The target is an anti-sigma-factor antagonist from Bacillaceae, or possibly one domain of that protein. Its binding site is a largely helical surface, bordered by loops, that mixes hydrophobic and charged side chains. The binder is an antibody Fv, with VH and VL each numbered sequentially.

Target sequence: MNGTIKPLNRGAAIRFPVKDDIRDIVDFRSAMLDRIEKGETYLTVDMSDTLVVDSAGLGILVTGYKRLQEKGGHLIIRGVRNSVKETFVQARLSDIFTFQ

Starting Fv: VH: QVQLQQSGAELVRPGASVTLSCKASGYTESELLVHWVKQTPVHGLEWIGTISPFLGKTAYNQKFKGKAILTAGKSSSTAYMELRSLTSEDSAVYYCTGEFGYKDYWGQGTLVTVSA VL: DVVMTQTPLSLPVSLGDQASISCRSSQSLLNKYGSYLLHWYLQKPGQSPNLLIYKASNRASGVPDRFSGSGSGTDFTLKISRVEAEDLGVYFCSQSLYDPPTFGGGTKLEIK

The two are predicted to dock like this:
């Protein structure tokens, strides 16, 4: 990587679960909040393998968004499949997150 | 400060059912995740199941399916566990707790004694 | 189920001693995010368990720095650098990676 300035590790994505299984979601939530607690202000969530998100999964992402906003940070969502994209639209969350 | 307040001790007869409660206070979010844990001298600590009202989901230890029913109040920060068809093997201290290994708060425990 | 084996079952000490408690799991506790989902609790007489160490090595809020956790994979250790009277009780390890979450059988820390 570059040798003069340590890059902000904001592109080191955290993977969202494939489906909304309670154990996987709890594990993801814990990992996400731990990174924010430890000082990350730009967090990328990789949803490229995610097949199903319901209102509970969206709520976890909203929690992360709110925690980052408290620090002036941003939540970035990467790789949302078309099959999942409608869930964000129906929940009126398309304007809250930054999509890539 | 988060506190989990559990309902009082229960003395019940075999074959009956009992419902235990666990009320969270000091929480700022309705996403409270509540685990229920059984403690006996013979088996130590055993996870019964988890309820998350926010996730709208429950999960059970296979050993306790059919024995325990987990529910939560929609407008309150209270979780419930119903224990059905009680036997002497259900006599134990029952704890509610938050997410293991993260904001992990335990209630004071509820003693259930099943006696003829 | 993932079996959690603690040693020793009983650990007699003098106040001021260093204490070391071992926990071994039947499967690796490394999750897909790089954390070991192994936790340590202390249950003092007449009380509920209280979290001491989470994710193998992180002290919970309010836990004195004489407590430290270490380990990886399947082998984990809790150390108390100088035992005080308030540290007496039963120590449990637990894993929360696999369903069902499981607990070790406990280690009773007691005065010689």
């Amino acid at each position: 990587m570059n040798g003069t300035i340590k890059p902000l590790n904001r592109g080191a994505a955290i993977r969202f679960p494939v489906k909304d299984d309670i154990r996987d979601i709890v594990d993801f939530r814990s990992a996400m909040l731990d990174r924010i607690e430890k000082g990350e202000t730009y967090l990328t969530v990789d949803m490229s393998d995610t097949l199903v998100v319901d209102s509970a999964g969206l709520g976890i992402l909203v929690t992360g968004y709110k925690r980052l906003q408290e620090k002036g940070g941003h939540l970035i969502i990467r790789g949302v499949r078309n099959s999942v994209k409608e869930t964000f639209v129906q929940a009126r969350l398309s304007d809250i997150f930054t999509f890539q | 400060q988060v506190q989990l307040q559990q309902s009082g001790a229960e003395l019940v007869r075999p074959g009956a059912s009992v419902t235990l409660s666990c009320k969270a206070s000091g929480y700022t979010e309705s996403e409270l995740l509540v685990h229920w844990v059984k403690q006996t001298p013979v088996h130590g600590l055993e996870w019964i199941g988890t309820i998350s009202p926010f996730l709208g989901k429950t999960a059970y230890n296979q050993k306790f399916k059919g024995k325990a029913i987990l529910t939560a109040g929609k407008s309150s920060s209270t979780a419930y566990m119903e224990l059905r068809s009680l036997t002497s093997e259900d006599s134990a201290v029952y704890y509610c707790t938050g997410e293991f290994g993260y904001k992990d708060y335990w209630g004071q425990g509820t003693l259930v004694t099943v006696s003829a | 189920d993932v079996v959690m084996t603690q040693t020793p079952l009983s650990l007699p000490v003098s106040l001021g001693d260093q204490a070391s408690i071992s926990c071994r799991s039947s499967q690796s506790l490394l999750n897909k995010y790089g954390s070991y989902l192994l936790h340590w609790y202390l249950q003092k007489p007449g009380q509920s368990p209280n979290l001491l160490i989470y994710k193998a090595s992180n002290r919970a809020s309010g836990v004195p720095d004489r407590f430290s956790g270490s380990g990886s994979g399947t082998d984990f250790t809790l150390k108390i650098s100088r035992v005080e009277a308030e540290d007496l009780g039963v120590y449990f390890c637990s894993q929360s990676l696999y369903d069902p979450p499981t607990f070790g059988g406990g280690t009773k820390l007691e005065i010689k």

The structures here are computed, so every effect on binding is a prediction and none is a measurement. Each mutant is built on and compared with the reference, the best design so far. Residues labelled VH or VL belong to the binder, and their contact partners belong to the target.

## Mutant 1: Two VH loops

Q: What happens with VH p.Leu33Phe and p.Glu99Met?

A: Predicted binding is reduced. In the reference, VH Leu33 and Glu99 both rest against Val26, and the glutamate forms a salt bridge with Arg29. The mutant has no reliable docked position. Methionine cannot supply that charge and phenylalanine may crowd the site, but the two effects cannot be separated.

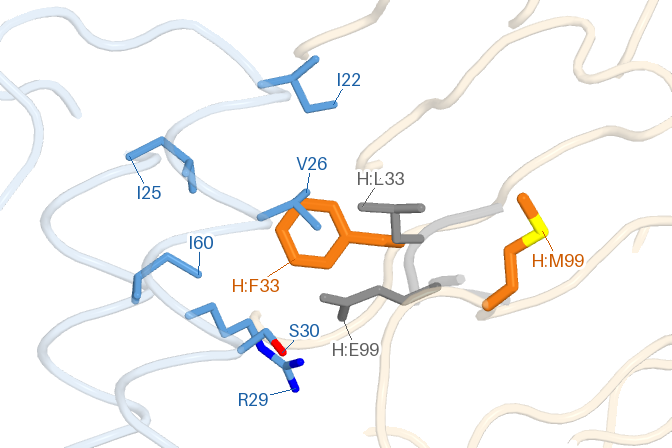
VH p.Leu33Phe and p.Glu99Met near target Val26 and Arg29, with old side chains gray, new ones orange and target residues blue. The close-ups each come from a single predicted structure, whose polar contacts are dashed; the discussion ignores those that don't recur across predictions.

## Mutant 2: Conservative swaps

Q: How do VH p.Leu55Phe, VL p.Tyr33Phe and VL p.Asp99Glu fare together?

A: They reduce predicted binding and leave the pose uncertain. Originally, VH Leu55 touches Ala56 and Ile60, while VL Asp99 pairs with Arg23. VL Tyr33 lies against Ile14, Asp27, Phe28 and Ala31 and hydrogen-bonds to the Arg15 backbone. Losing its hydroxyl could matter, as could either larger side chain.

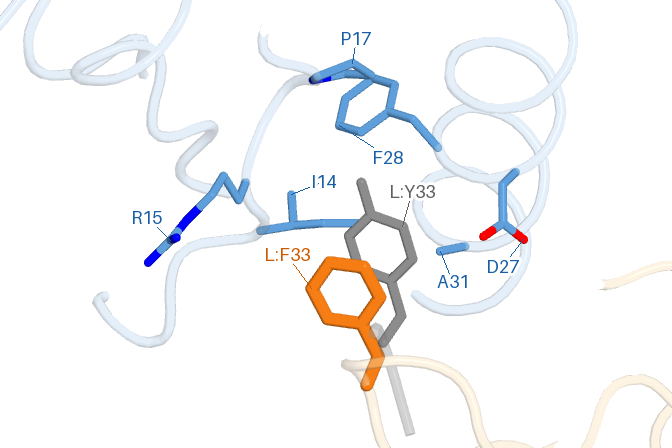
VL p.Tyr33Phe, overlaid on the earlier pose, near target Ile14, Arg15 and Phe28.

## Mutant 3: A CDR-L2 lysine

Q: What does VL p.Lys55Asn do alone?

A: Predicted binding is reduced. The lysine hydrogen-bonds to Ser30, whereas the mutant cannot be placed with confidence. Asparagine is also polar but is shorter and uncharged, suggesting that reach or charge matters here.

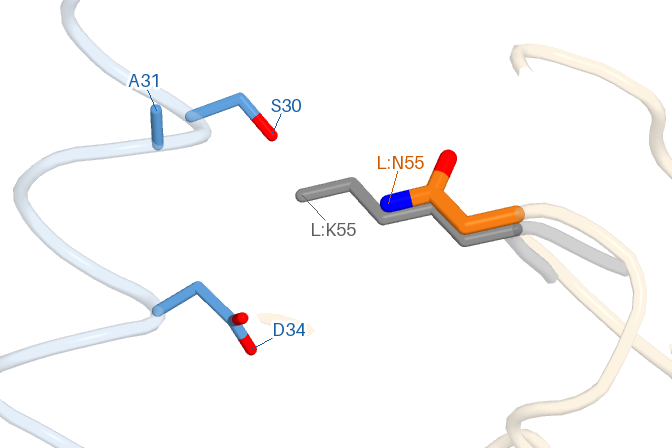
VL p.Lys55Asn, overlaid on the earlier pose, near target Ser30 and Asp34.

## Mutant 4: Two phenylalanines

Q: What follows from VH p.Glu99Phe with VL p.Tyr33Phe?

A: Again predicted binding is reduced, with no dependable pose. The pair removes the carboxylate that meets Arg29 and the hydroxyl that probably bonds to the Arg15 backbone. These polar groups may help position the Fv, although neither is tested alone.

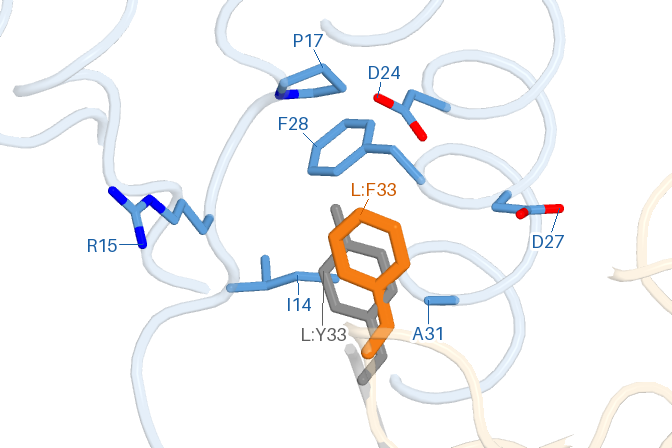
VL p.Tyr33Phe near target Ile14, Arg15, Asp27 and Phe28.

## Mutant 5: Serine in CDR-H2

Q: What is the effect of VH p.Phe54Ser?

A: Predicted binding is essentially unchanged. The phenylalanine leans on Gly59, while serine finds no lasting partner, so the ring seems to contribute little in this pose. The starting Fv remains the reference.

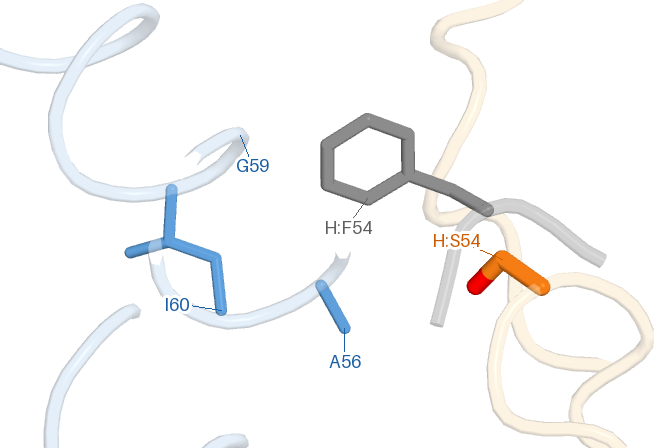
VH p.Phe54Ser near target Ala56, Gly59 and Ile60.

## Mutant 6: CDR-H2 and CDR-L3

Q: What comes of VH p.Ser52Ala, VH p.Thr58Ile and VL p.Pro101Tyr?

A: Predicted binding is greatly improved, and this mutant becomes the reference. Both VH positions graze Ile22 before and after, while VL Tyr101 takes over proline's packing against Arg23. An aromatic face can suit arginine, and less polar neighbors may suit Ile22, but no single substitution can be credited.

Elsewhere, VH Glu31 gains a salt bridge with Arg29 and contact with Thr63. VH Leu55 leaves Ala56, and VH Lys57 loses its bridge to Asp54, suggesting that the Fv shifts.

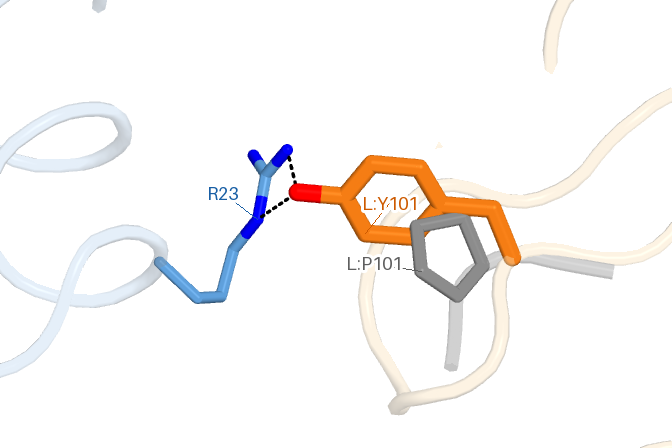
VL p.Pro101Tyr beside target Arg23.

## Mutant 7: Exchanging neighbors

Q: What if VH p.Phe54Leu and p.Leu55Phe swap adjacent side chains?

A: The exchange reduces predicted binding. In the current reference, VH Phe54 contacts Ile60 and VH Leu55 contacts Ile25. Afterward, VH Leu54 has no consistent partner, VH Phe55 touches Ala56 instead, and VH Lys57 stops packing against Asp20. With composition identical, placement appears to matter.

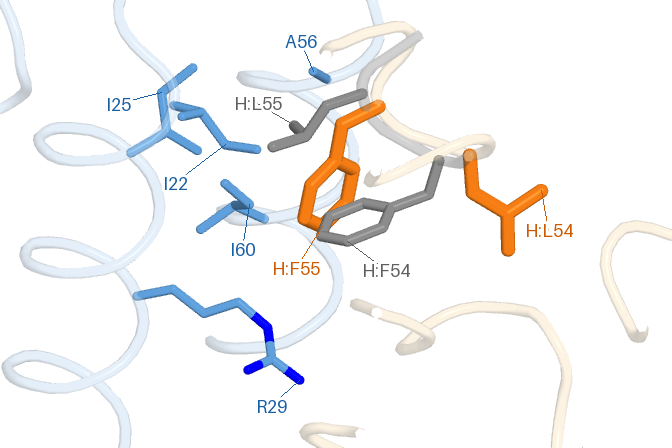
VH p.Phe54Leu and p.Leu55Phe near target Ile25, Ala56 and Ile60.

## Mutant 8: A larger ring

Q: How does VH p.Phe54Trp compare?

A: It leaves predicted binding about unchanged. Tryptophan keeps the Ile60 contact and also reaches Arg29. VH Thr50 picks up Ile22, while VH Glu31 loses Thr63. The extra surface brings no clear benefit, and the reference stays.

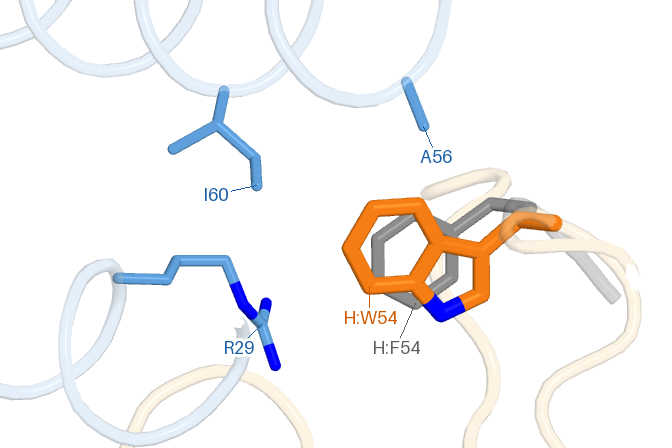
VH p.Phe54Trp near target Arg29, Ala56 and Ile60.

## Mutant 9: Within CDR-H1

Q: What results from VH p.Glu29Phe and p.Leu33Ile?

A: Predicted binding is roughly unchanged. The salt bridge from VH Glu29 to Arg67 disappears, and VH position 33 goes from brushing Ile22 and Val26 to brushing Val26 and Arg29. VH Glu31 lets go of Arg29 and Thr63, but VH Ser30 gains a backbone hydrogen bond with Arg29 and VH Leu55 meets Ile22, perhaps compensating.

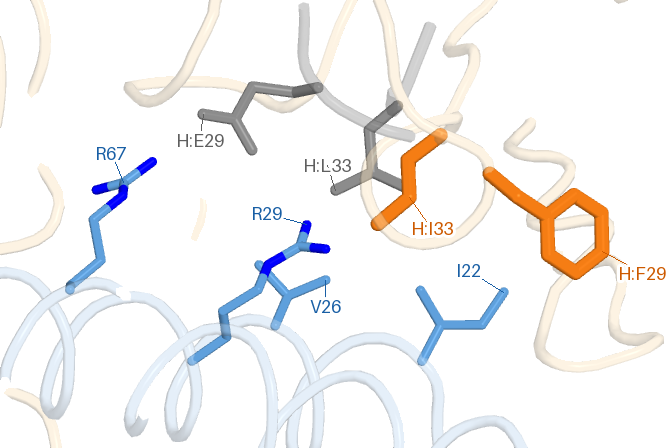
VH p.Glu29Phe and p.Leu33Ile with target Val26, Arg29 and Arg67.

## Mutant 10: Two VL asparagines

Q: How does the Fv respond to VL p.Asn31Lys and p.Asn58Leu?

A: Predicted binding is sharply reduced. VL Lys31 turns a faint contact with Asp27 into a salt bridge, while VL position 58 still only skims Lys38. Across the interface, VH Phe54 loses Ile60, VH Glu31 stops packing against Arg29, and VH Leu55 trades Ile25 for Ala56 and Ile60. The new charge pair may come at the cost of the overall fit.

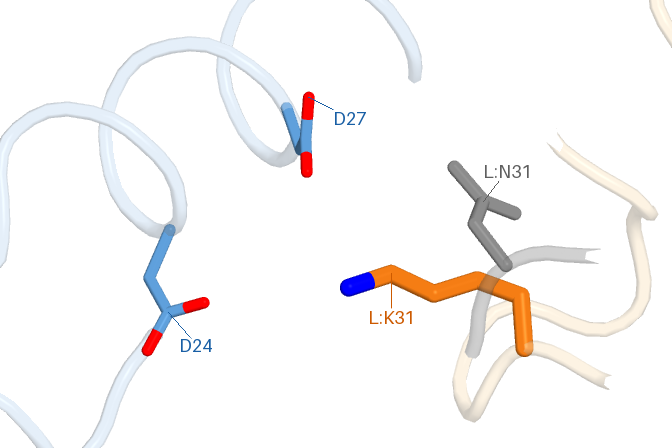
VL p.Asn31Lys near target Asp24 and Asp27.

## Mutant 11: CDR-H2 and CDR-H3

Q: What do VH p.Ala52Gly, p.Phe100Asn and p.Tyr102Trp produce?

A: The trio reduces predicted binding. VH positions 52 and 100 remain marginal contacts for Ile22 and Arg29, respectively. VH Trp102 keeps tyrosine's contact with Leu33 but loses Glu37. As in mutant 10, VH Phe54 leaves Ile60, VH Leu55 moves from Ile25 toward Ala56, and VH Lys57 regains Asp54, hinting at a less favorable seating.

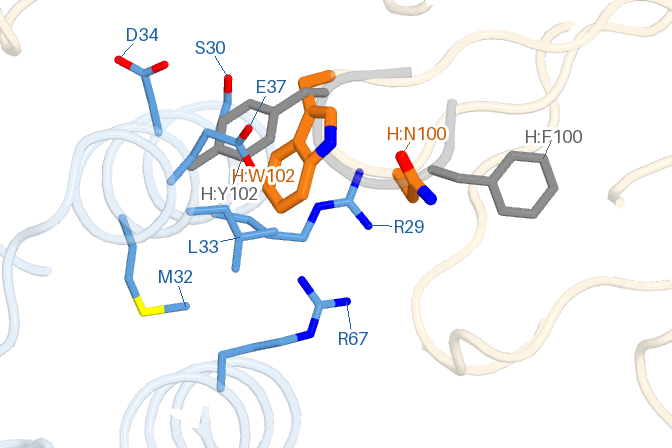
VH p.Phe100Asn and p.Tyr102Trp near target Arg29, Leu33 and Glu37.

## Mutant 12: Around target Ser30

Q: What about VH p.Tyr102Gln with VL p.Lys55Leu?

A: Here predicted binding is reduced. Glutamine gives up tyrosine's packing against Leu33 and Glu37, instead touching Asp34 and hydrogen-bonding to the Ser30 backbone. Leucine loses lysine's bond to Ser30 and sits against acidic Asp34. That fits mutant 3's suggestion that lysine is useful, though either substitution could be responsible.

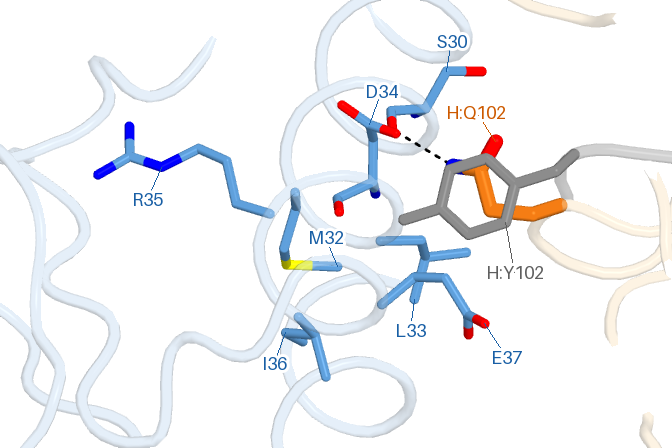
VH p.Tyr102Gln near target Ser30, Leu33, Asp34 and Glu37.

## Mutant 13: Two amides

Q: Where do VH p.Gly101Asn and VL p.Lys32Gln lead?

A: Predicted binding is improved, and both substitutions enter the reference. The glycine has only glancing contact with Arg29 and Leu33, whereas asparagine nestles against Ser30 and hydrogen-bonds to it. The lysine merely brushes Asp24, whereas glutamine bonds to Arg15, where a neutral amide plausibly fits better than another positive charge. VH Phe100 also gains packing against Arg29 and Leu33, although VH Phe54 loses Ile60. The credit belongs to the pair.

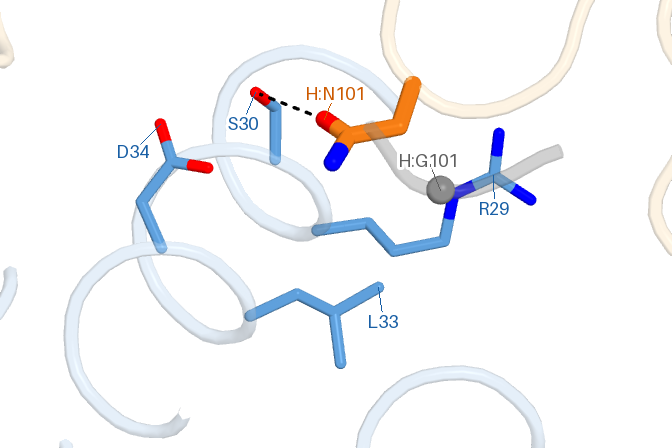
VH p.Gly101Asn near target Arg29, Ser30 and Leu33.

## Mutant 14: Opposite charges

Q: What is the outcome of VH p.Tyr102Arg and VL p.Leu37Asp?

A: Predicted binding is nearly unchanged, so neither is kept. The tyrosine now only grazes Ser30, while arginine contacts Leu33 and forms salt bridges with Asp34 and Glu37, but also approaches positive Arg29. The aspartate replaces light contacts with Arg23 and Asp27 by placing a like charge beside Asp27. Attraction and repulsion may cancel.

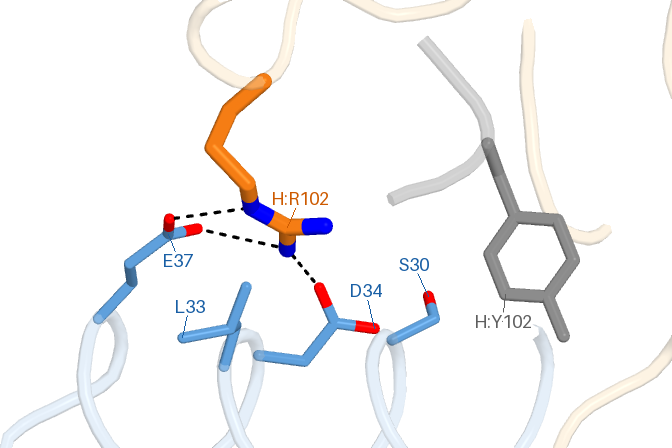
VH p.Tyr102Arg, with the old binder overlaid on the new pose, near target Leu33, Asp34 and Glu37.

## Mutant 15: Leucine in CDR-H1

Q: What does VH p.Glu29Leu do by itself?

A: It improves predicted binding and is carried forward. The salt bridge to Arg67 vanishes, and leucine makes no stable target contact, so local contacts do not explain the gain. The effect may be indirect: VH Phe54 now meets Arg29, VH Tyr102 meets Asp27, and VL Asn31 hydrogen-bonds to Asp27. Mutant 9 removes the same bridge without benefit, but with phenylalanine and a different background.

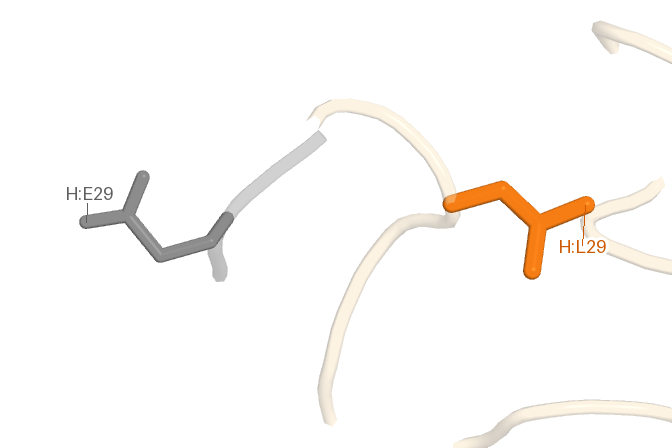
VH p.Glu29Leu, with the old binder overlaid on the new pose and no target residue close enough to draw.

## Mutant 16: Tryptophan and isoleucine

Q: How does VH p.Phe54Trp behave alongside VH p.Asp104Ile?

A: Predicted binding is improved, giving a new reference. Tryptophan retains Arg29 and adds Val26, while VH position 104 has no persistent target contact either way. VH Lys57 gains a hydrogen bond to the Asp20 backbone, and VH Asn101 loses its bond to Ser30. Since tryptophan alone is neutral in mutant 8, the gain could reflect isoleucine, the altered background or their combination.

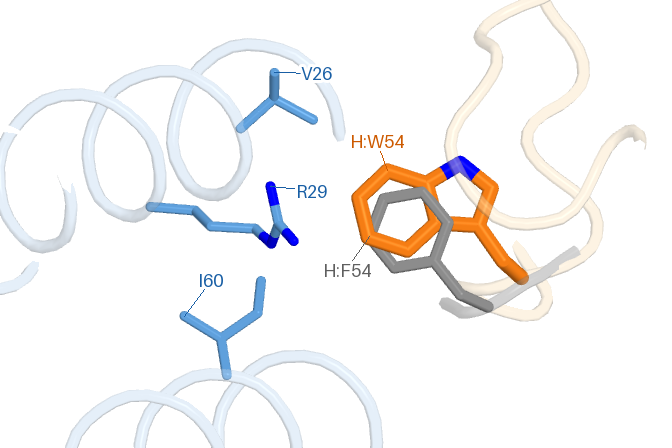
VH p.Phe54Trp near target Val26, Arg29 and Ile60.

## Mutant 17: CDR-L1 and CDR-L3

Q: What happens with VL p.Asn31Gln, p.Tyr33Gly and p.Tyr101Phe?

A: Predicted binding is greatly reduced. VL Gln31 loses asparagine's hydrogen bond to Asp27. Glycine gives up all of tyrosine's packing and its Arg15 backbone bond, leaving just a trace of contact with Ala31. VL Gln32 also releases Arg15, while VL Phe101 still rests on Arg23. Removing the VL Tyr33 ring is the likeliest cause, though it is not isolated.

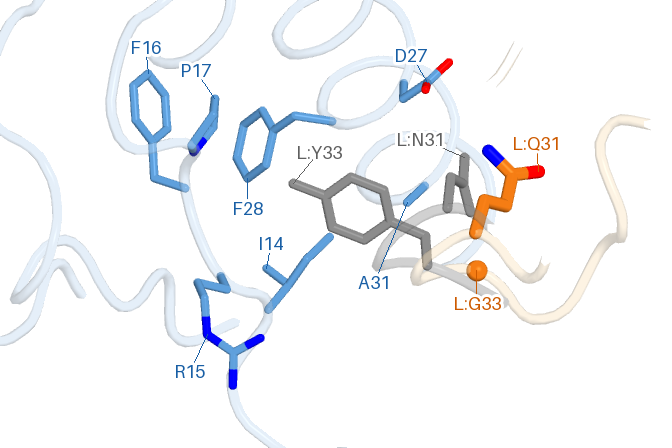
VL p.Asn31Gln and p.Tyr33Gly near target Ile14, Arg15, Asp27 and Phe28.

## What the target favors

The best design overall is mutant 16, with a confidently modeled interface and predicted binding greatly improved over the start. It carries VH p.Glu29Leu, p.Ser52Ala, p.Phe54Trp, p.Thr58Ile, p.Gly101Asn and p.Asp104Ile, plus VL p.Lys32Gln and p.Pro101Tyr.

Final Fv: VH: QVQLQQSGAELVRPGASVTLSCKASGYTLSELLVHWVKQTPVHGLEWIGTIAPWLGKIAYNQKFKGKAILTAGKSSSTAYMELRSLTSEDSAVYYCTGEFNYKIYWGQGTLVTVSA VL: DVVMTQTPLSLPVSLGDQASISCRSSQSLLNQYGSYLLHWYLQKPGQSPNLLIYKASNRASGVPDRFSGSGSGTDFTLKISRVEAEDLGVYFCSQSLYDPYTFGGGTKLEIK

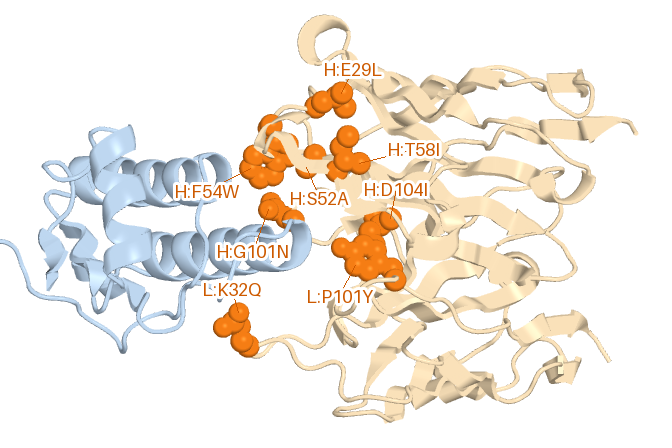
The final complex, with the target pale blue, the binder pale orange and side chains that differ from the start as orange spheres.

On VL, the predictions favor Tyr33 against target Ile14, Asp27, Phe28 and Ala31, with a hydrogen bond to the Arg15 backbone. Beside it, the neutral amides of VL Asn31 and Gln32 bond to Asp27 and Arg15, while VL Leu37 and Tyr101 flank Arg23.

On VH, they favor nonpolar Leu33, Ala52, Trp54 and Leu55 over the patch formed by target Ile22, Ile25, Val26 and Ala56. Complementary charges surround it: VH Glu31 with Arg29, VH Glu99 now with Arg23, and VH Lys57 with Asp20 and Asp54. VH Tyr102 adds packing against Ser30 and a hydrogen bond to Asp27.

The predictions discourage replacing VL Lys55 and, on evidence from combined substitutions only, replacing VL Asn31, VL Tyr33 or VH Glu99, or putting phenylalanine at VH position 55. They give little reason to chase extra salt bridges, favoring instead a close overall fit with well-placed hydrogen bonds.